# Fitting a nanobody loop to a DUF3887 protein

How does a loop satisfy a strand's backbone hydrogen bonds while fitting among the greasy and charged side chains around it? That is the problem posed by this site on a DUF3887 domain-containing protein from Acinetobacter sp. ANC 3832, where helices lie beside a strand carrying Phe129, Trp130 and Val131.

The target sequence: MPLSACEKIKDTILNKLEAQIPESSTAQNEKAEQLYHAVIQRDIGNIHTLVGPNIRVELDQKPDVLKAVFEILPNYEAKNPSIVMTMKAIEPPLGKVTKIGYKYDYPNQPILFSVVYKGHDGGDEIVGFWVQPL

The starting nanobody: QVQLVESGGGLVQPGGSLRLSCAASGFTFSDYIMNWYRQVPGQGLEWVTSIDTRGNTLYADSVKGRFTVSRDNPKSTVSLQMNSLKPEDTGVYYCMAKQSAPLGLSHWGQGTQVTVSS

Co-folded model of the target and the binder:
Amino acid sequence: MPLSACEKIKDTILNKLEAQIPESSTAQNEKAEQLYHAVIQRDIGNIHTLVGPNIRVELDQKPDVLKAVFEILPNYEAKNPSIVMTMKAIEPPLGKVTKIGYKYDYPNQPILFSVVYKGHDGGDEIVGFWVQPL
Amino acid sequence: QVQLVESGGGLVQPGGSLRLSCAASGFTFSDYIMNWYRQVPGQGLEWVTSIDTRGNTLYADSVKGRFTVSRDNPKSTVSLQMNSLKPEDTGVYYCMAKQSAPLGLSHWGQGTQVTVSS
């Protein structure tokens, strides 16, 4: 059914705003999936290989932050995540970064898995990641 | 039961000022980097400012010189003084806490509306 003129105008405005949301790259999303799997498996060695050097130094010195992440993310896989946030920013000292929020729908507790990538060019070097129960 | 509760938003004319506050509970506030983000209606989030655990501040170019972030660790609050407000500052302002390491836990507040309009 065709929409009314008013409804067509609202849909057009919404589509323009949605089209302005920055896209993630395939490389970024594949890397986030690998990191997610390493985290749910508690595979600290693989987490270490998947993240950038700034995180590797931190893991070597202060592994306790991983314990907090492990308490939030279950040790089993959720269904495919949805991207609920993308943002390009300049955040010193990191400089240009791309932040992508991946929502994993666990029963009773959805989880936001936020991954921060270096640059604005679709690169997949991970310079930060955070989890939050929703 | 982590909570971040923003307050102080409202309607203000261009050139006016507002002071936002974010009250935190349920975590060790002094160990977290505190951040302000804003969402312009129909657009994605924009980083506005951060204040680290030592009190060092960083600002987006669009707000530098007009906005001042501060924290009060004993009161577990972060504040954002917004001066010389412009219509383009209109949006929902979110407080966000993240652990100071490059990984860990993060928490987002529910937001407070700022409207700059004549």
């Amino acid at each position: 059914m065709p929409l009314s003129a008013c409804e067509k105008i609202k849909d057009t405005i919404l589509n323009k705003l949605e089209a302005q949301i920055p896209e993630s790259s395939t490389a970024q999303n594949e890397k986030a999936e690998q990191l997610y799997h390493a985290v749910i498996q508690r595979d600290i060695g693989n987490i270490h290989t998947l993240v950038g050097p700034n995180i590797r130094v931190e893991l070597d010195q202060k592994p306790d932050v991983l314990k907090a992440v492990f308490e939030i993310l279950p040790n089993y896989e959720a269904k495919n995540p949805s991207i609920v946030m993308t943002m390009k920013a300049i955040e010193p000292p990191l400089g240009k970064v791309t932040k992508i929020g991946y929502k994993y729908d666990y029963p009773n507790q959805p989880i936001l898995f936020s991954v921060v990538y270096k640059g604005h060019d679709g690169g997949d070097e991970i310079v930060g990641f955070w989890v939050q129960p929703l | 039961q982590v909570q971040l509760v923003e307050s102080g938003g409202g309607l203000v004319q261009p050139g006016g000022s507002l002071r936002l506050s974010c009250a935190a509970s349920g975590f060790t506030f002094s160990d977290y980097i505190m951040n302000w983000y804003r969402q312009v209606p129909g657009q994605g989030l924009e980083w506005v400012t951060s204040i680290d655990t030592r009190g060092n501040t960083l600002y987006a170019d669009s707000v530098k010189g007009r906005f001042t972030v501060s924290r009060d660790n004993p009161k577990s609050t972060v504040s954002l003084q917004m001066n010389s407000l412009k219509p383009e500052d209109t949006g929902v302002y979110y407080c966000m806490a993240k652990q100071s390491a490059p990984l860990g836990l993060s928490h987002w507040g529910q937001g407070t509306q700022v409207t700059v309009s004549s």

Numbering is sequential along each chain, rather than by an antibody scheme. The binder's CDR3 loop pairs with that strand, while its framework and CDR2 meet the target around Met87, Glu91 and Pro92. Every structure and effect here comes from a computed prediction of the interface, not from measurement.

Each round mutates the best design so far and is compared with it. Mutated residues are always the binder's, and lie in CDR3 unless noted.

## Leu103 to Val, Gly104 to Tyr

Do these mutations reduce predicted binding? Yes, greatly. Leu103 rests against target Val65, Leu66 and Phe129, and Gly104 pairs its backbone with target Phe129 and Val131. The variant has no reliable placement, so neither mutation can be singled out, and both are dropped.

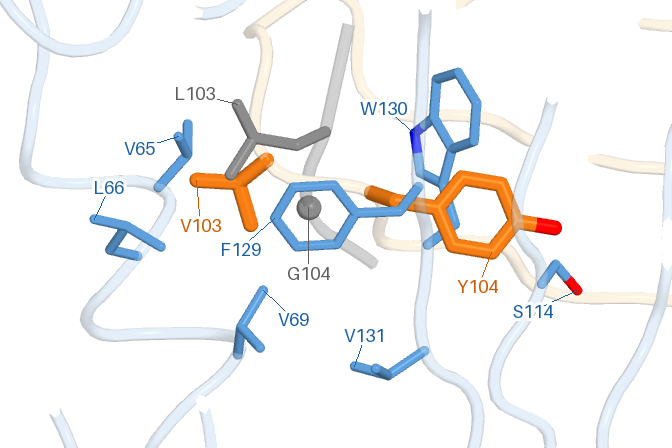
Gly104 to Tyr and Leu103 to Val, overlaid on the earlier pose near target Val65, Phe129 and Val131, with old side chains gray, new ones orange and target residues blue. Each close-up shows one of several predicted models, with close polar atoms joined by dashes; only those that persist from model to model count as bonds in the text.

## Ala101 to Tyr

Would this variant bind more weakly or more strongly? Far more weakly, the prediction says. Ala101 touches target Glu58, and with tyrosine no convincing complex forms. The ring may be too large here, and alanine stays.

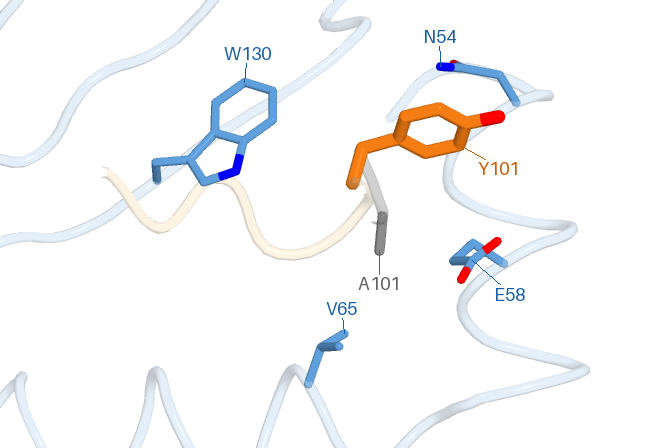
Ala101 to Tyr, overlaid on the earlier pose near target Asn54, Glu58 and Trp130.

## Leu105 to Val, Ser106 to Gln

Does this pair leave predicted binding intact? Yes, and it improves it. Leu105 touches target Ala68, whereas valine also reaches Ile72. Gln106 keeps serine's contact with target Trp130 and backbone pairing with Val131, and its longer side chain adds a hydrogen bond to target Ser114. Although binder Trp108 loses a hydrogen bond to target Gln132, both mutations carry forward.

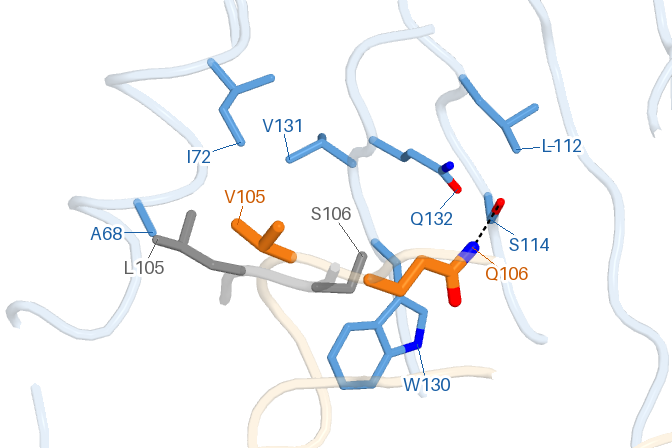
Ser106 to Gln and Leu105 to Val beside target Ala68, Ile72 and Ser114.

## Ala101 to Pro

Does proline reduce predicted binding? No, it increases it. The residue trades alanine's contact with target Glu58 for one with Trp130. Proline's compact ring may also stiffen the loop in a useful shape. It is kept.

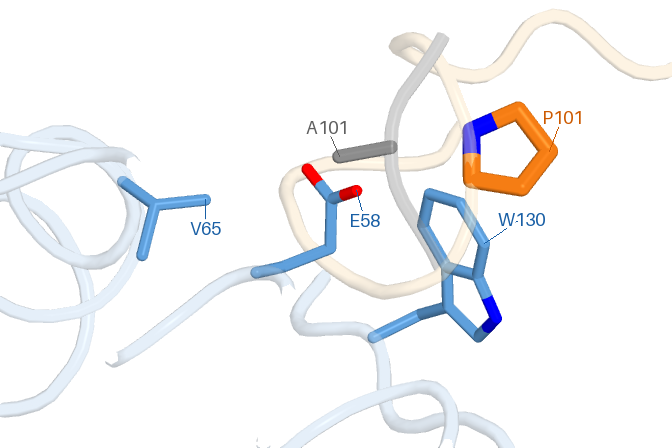
Ala101 to Pro near target Glu58 and Trp130.

## Leu58 to Tyr, Pro102 to Tyr, Leu103 to Ala

Would this trio bind more weakly or more strongly? More strongly, as modelled. In CDR2, Leu58 by now lacks a steady partner, while tyrosine lies against target Pro92. Tyr102 keeps proline's contacts with target Ile55, Glu58 and Phe129, adds Asn54, Pro93 and Leu94, and makes a backbone hydrogen bond to Glu58.

Ala103 gives up target Val65 and Leu66, but its backbone bonds to Glu58 and Trp130. Nearby, binder Gln99 gains target Val65, and binder Ser100 bonds to target Glu58 and Trp130. The three mutations share the credit and carry forward.

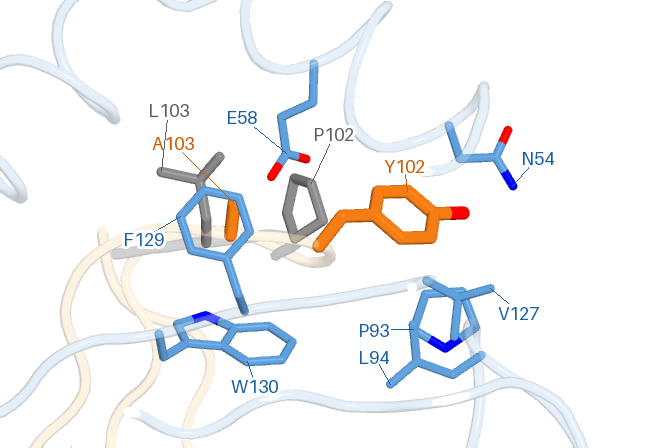
Pro102 to Tyr and Leu103 to Ala among target Asn54, Glu58, Pro93 and Leu94.

## Gln99 to Tyr, Tyr102 to Phe

Do these mutations leave predicted binding intact? No, they impair it severely. Tyr99 adds target Lys62 to glutamine's Val65 contact. Phe102, however, loses target Ile55, Pro93 and the backbone bond to Glu58. The missing hydroxyl may alter how the ring sits, but either mutation could be responsible. Neither is kept.

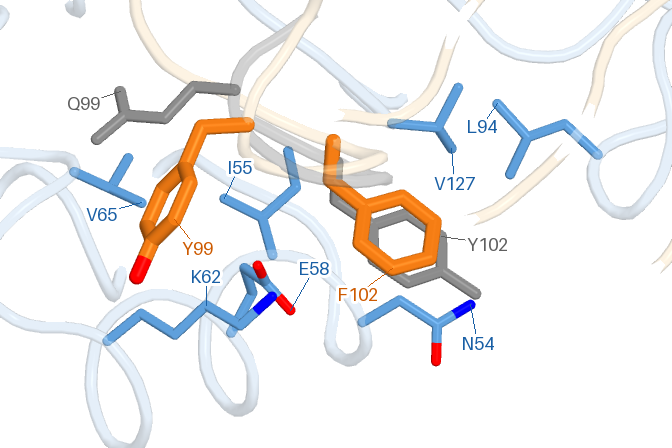
Tyr102 to Phe and Gln99 to Tyr near target Ile55, Glu58, Lys62 and Val65.

## Pro101 to Tyr, Gly104 to Ala, Val105 to Tyr

Do these three reduce predicted binding? Yes, sharply. Pro101 now rests on target Pro93, Gly104 pairs with the strand, and Val105 meets target Ala68 and Ile72. With all three enlarged, no dependable pose emerges. Tyr101 has already fared badly alone, making it one suspect, and the set is discarded.

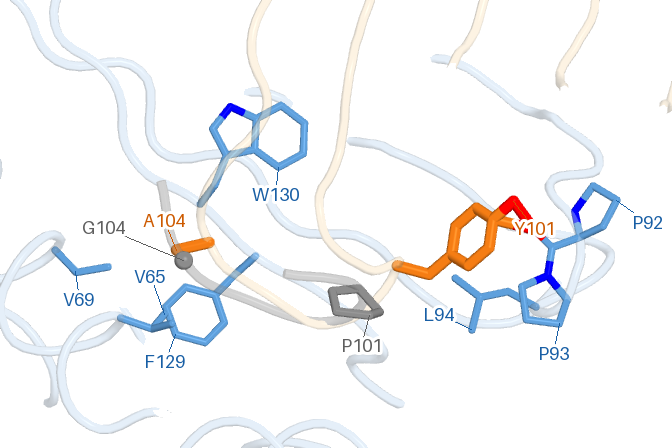
Pro101 to Tyr and Gly104 to Ala near target Pro93, Phe129 and Trp130.

## Ala103 to Phe, Gly104 to Met, Val105 to Leu

Would this variant bind more weakly or more strongly? Much more weakly, by prediction. The binder shifts, and Phe103 only grazes target Phe129. Met104 loses glycine's backbone pairing, and Leu105 leaves target Ala68 and Ile72; both settle against Trp130. The extra bulk seems to push the loop off the strand, and nothing is kept.

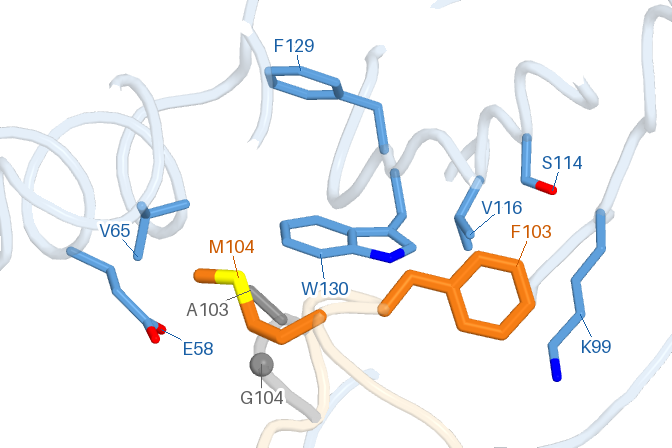
Ala103 to Phe and Gly104 to Met near target Phe129 and Trp130, with the old binder overlaid on the new pose.

## Ala103 to Phe, Val105 to Leu

Does this pair leave predicted binding intact? Yes, essentially untouched. Phe103 loses alanine's backbone bonds but nestles among target Ile55, Glu58, Leu59, Val65, Leu66 and Phe129, perhaps an even trade. Leu105 adds target Val69. The best design so far stays, and the contrast with the previous round points to Met104 as the disruption there.

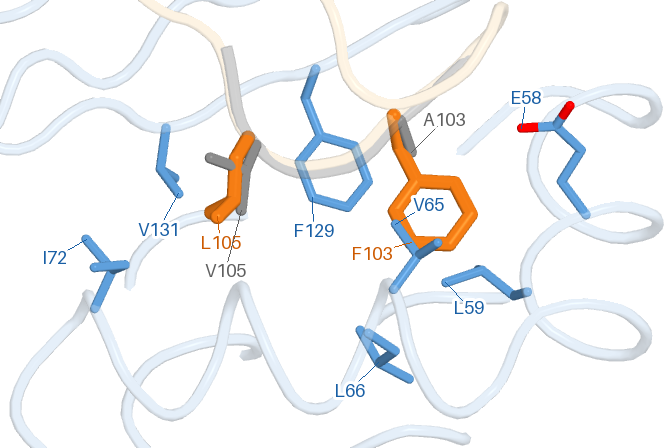
Ala103 to Phe and Val105 to Leu beside target Leu59, Val65, Leu66 and Ile72.

## Tyr58 to Ile, Ala103 to Tyr, Gly104 to Ile

Do these mutations reduce predicted binding? Yes, heavily. They replace the CDR2 ring on target Pro92 and enlarge two residues along the strand, and the binder finds no trustworthy position. Losing Gly104 is a plausible cause, though it is not isolated. All are dropped.

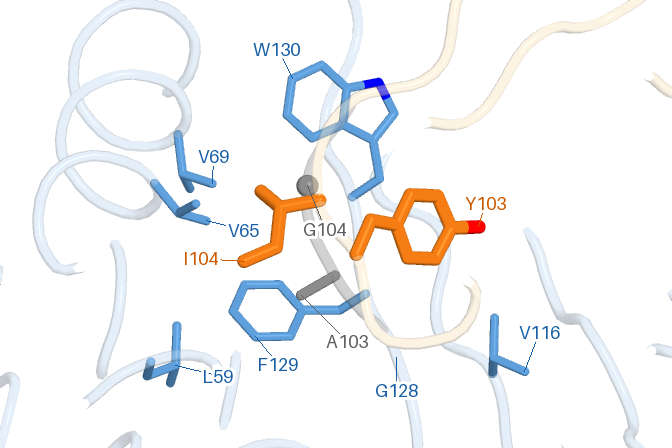
Ala103 to Tyr and Gly104 to Ile near target Val65, Phe129 and Trp130.

## Val105 to Leu

Would leucine alone bind more weakly or more strongly? Probably neither; the predictions are roughly equal. It keeps target Ala68 and Ile72 and adds Val69, while binder Pro101 loses target Pro93. This greasy patch appears to accept either aliphatic side chain, and valine stays.

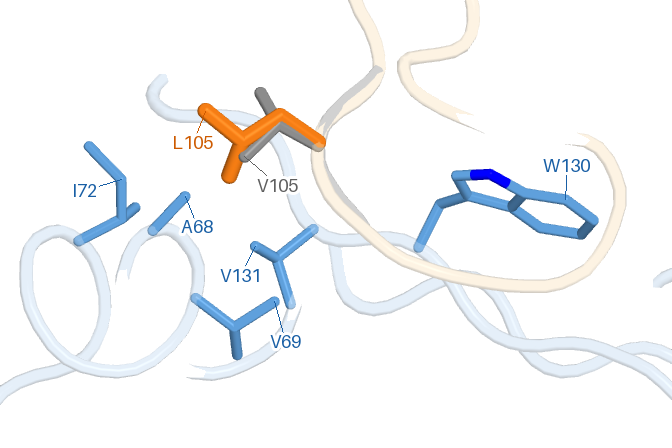
Val105 to Leu against target Ala68, Val69 and Ile72.

## Ala103 to Phe, Gln106 to Val

Does this pair leave predicted binding intact? No, it impairs it. Phe103 fills the same hydrophobic hollow as before. Val106 keeps the strand pairing, but its side chain cannot replace glutamine's hydrogen bond to target Ser114. Since Phe103 is tolerated alongside Leu105, losing Gln106 is the likelier cause. Neither mutation is kept.

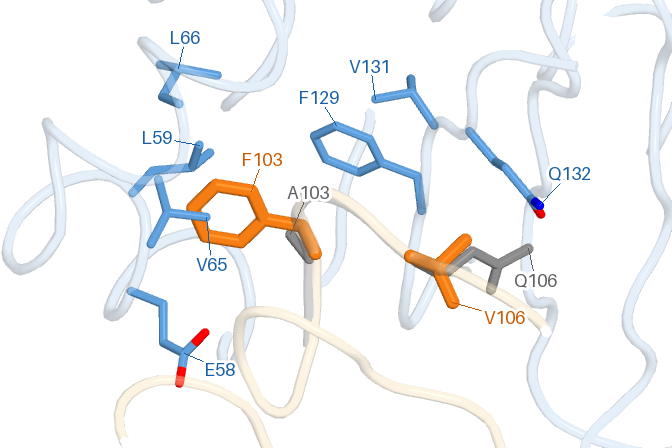
Ala103 to Phe and Gln106 to Val near target Leu59, Phe129 and Val131.

## Tyr102 to Asp

Does aspartate reduce predicted binding? Yes, by a wide margin. It keeps the backbone bonds and hydrogen-bonds to target Asn54, but abandons the ring's packing and brings a negative charge close to target Glu58. Lost packing and repulsion probably both contribute. Tyrosine stays.

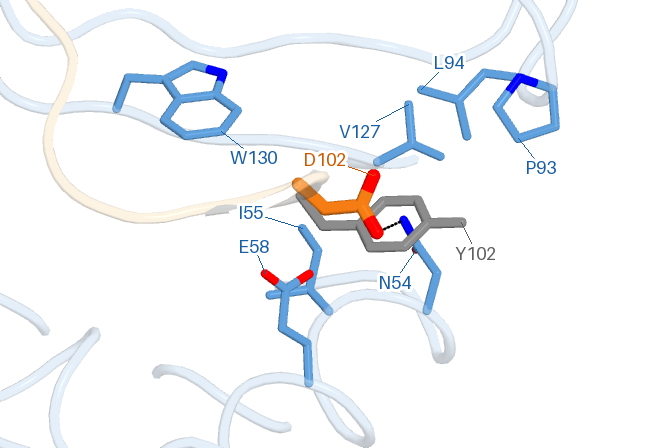
Tyr102 to Asp among target Asn54, Ile55, Glu58 and Pro93.

## Tyr102 to Phe, Gly104 to Asn

Would this variant bind more weakly or more strongly? Far more weakly, it is predicted. One mutation removes a hydroxyl, and the other adds a polar side chain where the loop pairs with target Phe129 and Val131. With no credible pose, contacts cannot apportion the loss. Both are discarded.

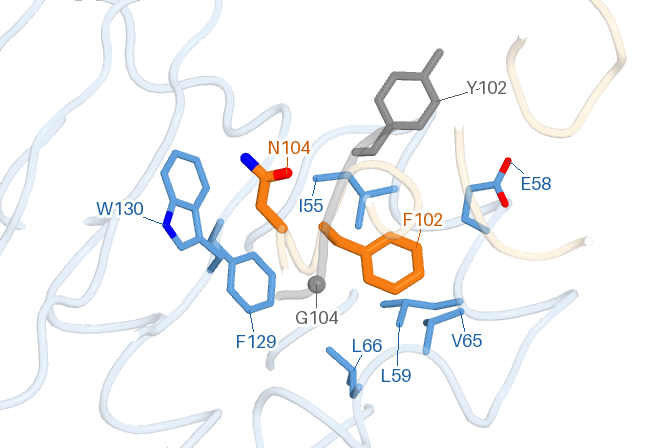
Tyr102 to Phe and Gly104 to Asn near target Glu58, Val65 and Phe129.

## Lys98 to Ala

Does alanine leave predicted binding intact? No, it weakens it. Lys98 forms a salt bridge with target Glu91 and lies against Trp130, though it is also near the positive target Lys99. Alanine loses the bridge and hardly reaches Trp130, and binder residues 102 and 103 lose their bonds to target Glu58. Lysine's benefits apparently outweigh the repulsion, so it stays.

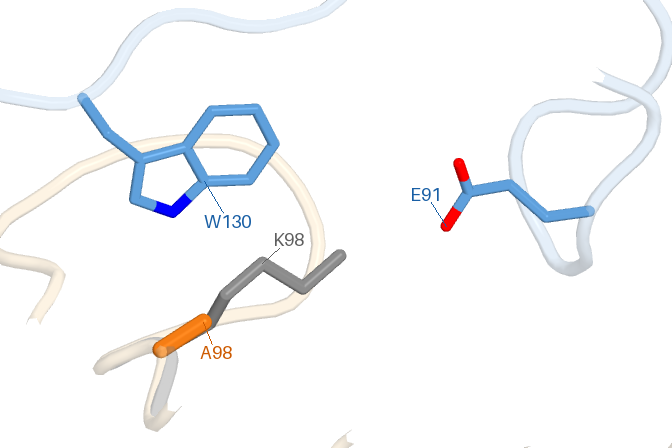
Lys98 to Ala beside target Glu91 and Trp130.

## Lys98 to Arg, Ser100 to Asn, Tyr102 to Ile

Do these three reduce predicted binding? Yes, steeply. Arg98 loses the salt bridge to target Glu91 yet remains near target Lys99. Asn100 preserves serine's hydrogen bonds and adds some packing. Ile102 loses target Asn54, Pro93 and Leu94. The losses at 98 and 102 could each matter, and the trio is dropped.

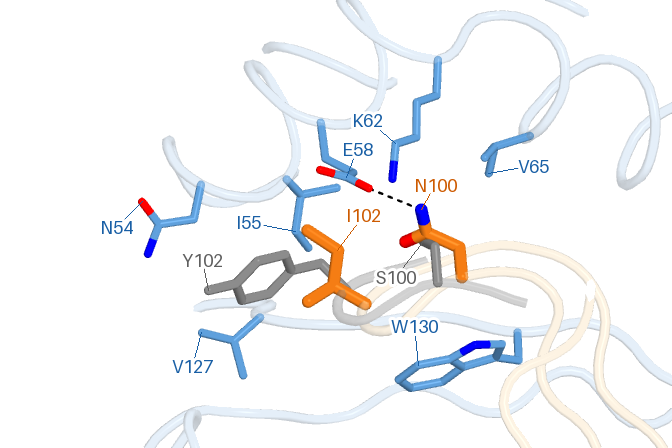
Tyr102 to Ile and Ser100 to Asn near target Asn54, Ile55, Glu58 and Val65.

## Gly104 to Tyr

Would tyrosine here bind more weakly or more strongly? Much more weakly, as computed. The backbone pairing survives, and the ring enters the hollow around target Leu59, Val65 and Phe129, even hydrogen-bonding to Glu58. Meanwhile, binder Leu45, Lys98 and Gln99 lose contacts with target Met85, Trp130 and Val65, respectively. The contacts alone do not explain so large a drop; glycine may permit a backbone shape that other residues strain to adopt. It stays.

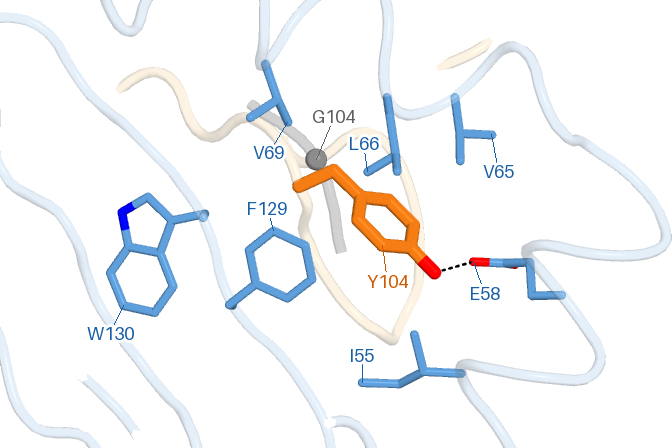
Gly104 to Tyr among target Glu58, Val65, Leu66 and Phe129.

## What the predictions favor

The best design overall carries Leu58 to Tyr, Ala101 to Pro, Pro102 to Tyr, Leu103 to Ala, Leu105 to Val and Ser106 to Gln. It has a confidently modelled interface and is predicted to bind far better than the start.

Its sequence: QVQLVESGGGLVQPGGSLRLSCAASGFTFSDYIMNWYRQVPGQGLEWVTSIDTRGNTYYADSVKGRFTVSRDNPKSTVSLQMNSLKPEDTGVYYCMAKQSPYAGVQHWGQGTQVTVSS

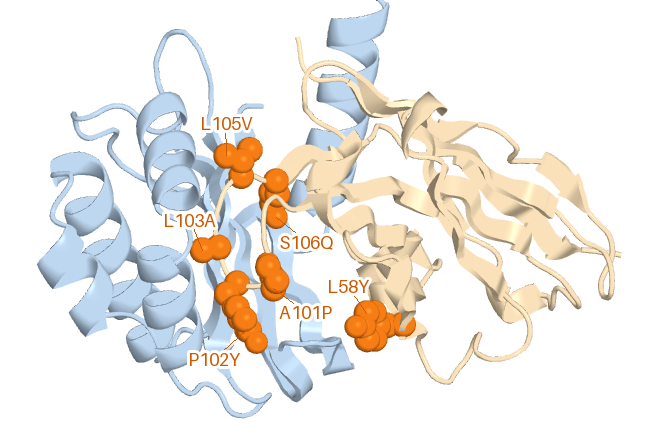
The whole final complex, with the target pale blue, the binder pale orange and side chains that differ from the start as orange spheres.

The predictions favor a CDR3 that pairs with target Phe129 and Val131 through binder positions 102, 104 and 106. They favor glycine at 104, tyrosine at 102 spanning target Asn54 to Leu94, and compact proline at 101. Lys98 suits target Glu91, and Gln106 supplies a polar reach to target Ser114.

There is more freedom at 103, where alanine and phenylalanine appear comparable, and at 105, where valine or leucine serves. Outside CDR3, binder Tyr37, Leu45, Trp47 and Tyr58 cover the target around Met87, Glu91 and Pro92, though their individual worth is untested.

The predictions argue against any replacement tried for Gly104, tyrosine at 101, a negative charge at 102, and giving up the salt bridge at 98, even when a mutation brings new contacts of its own.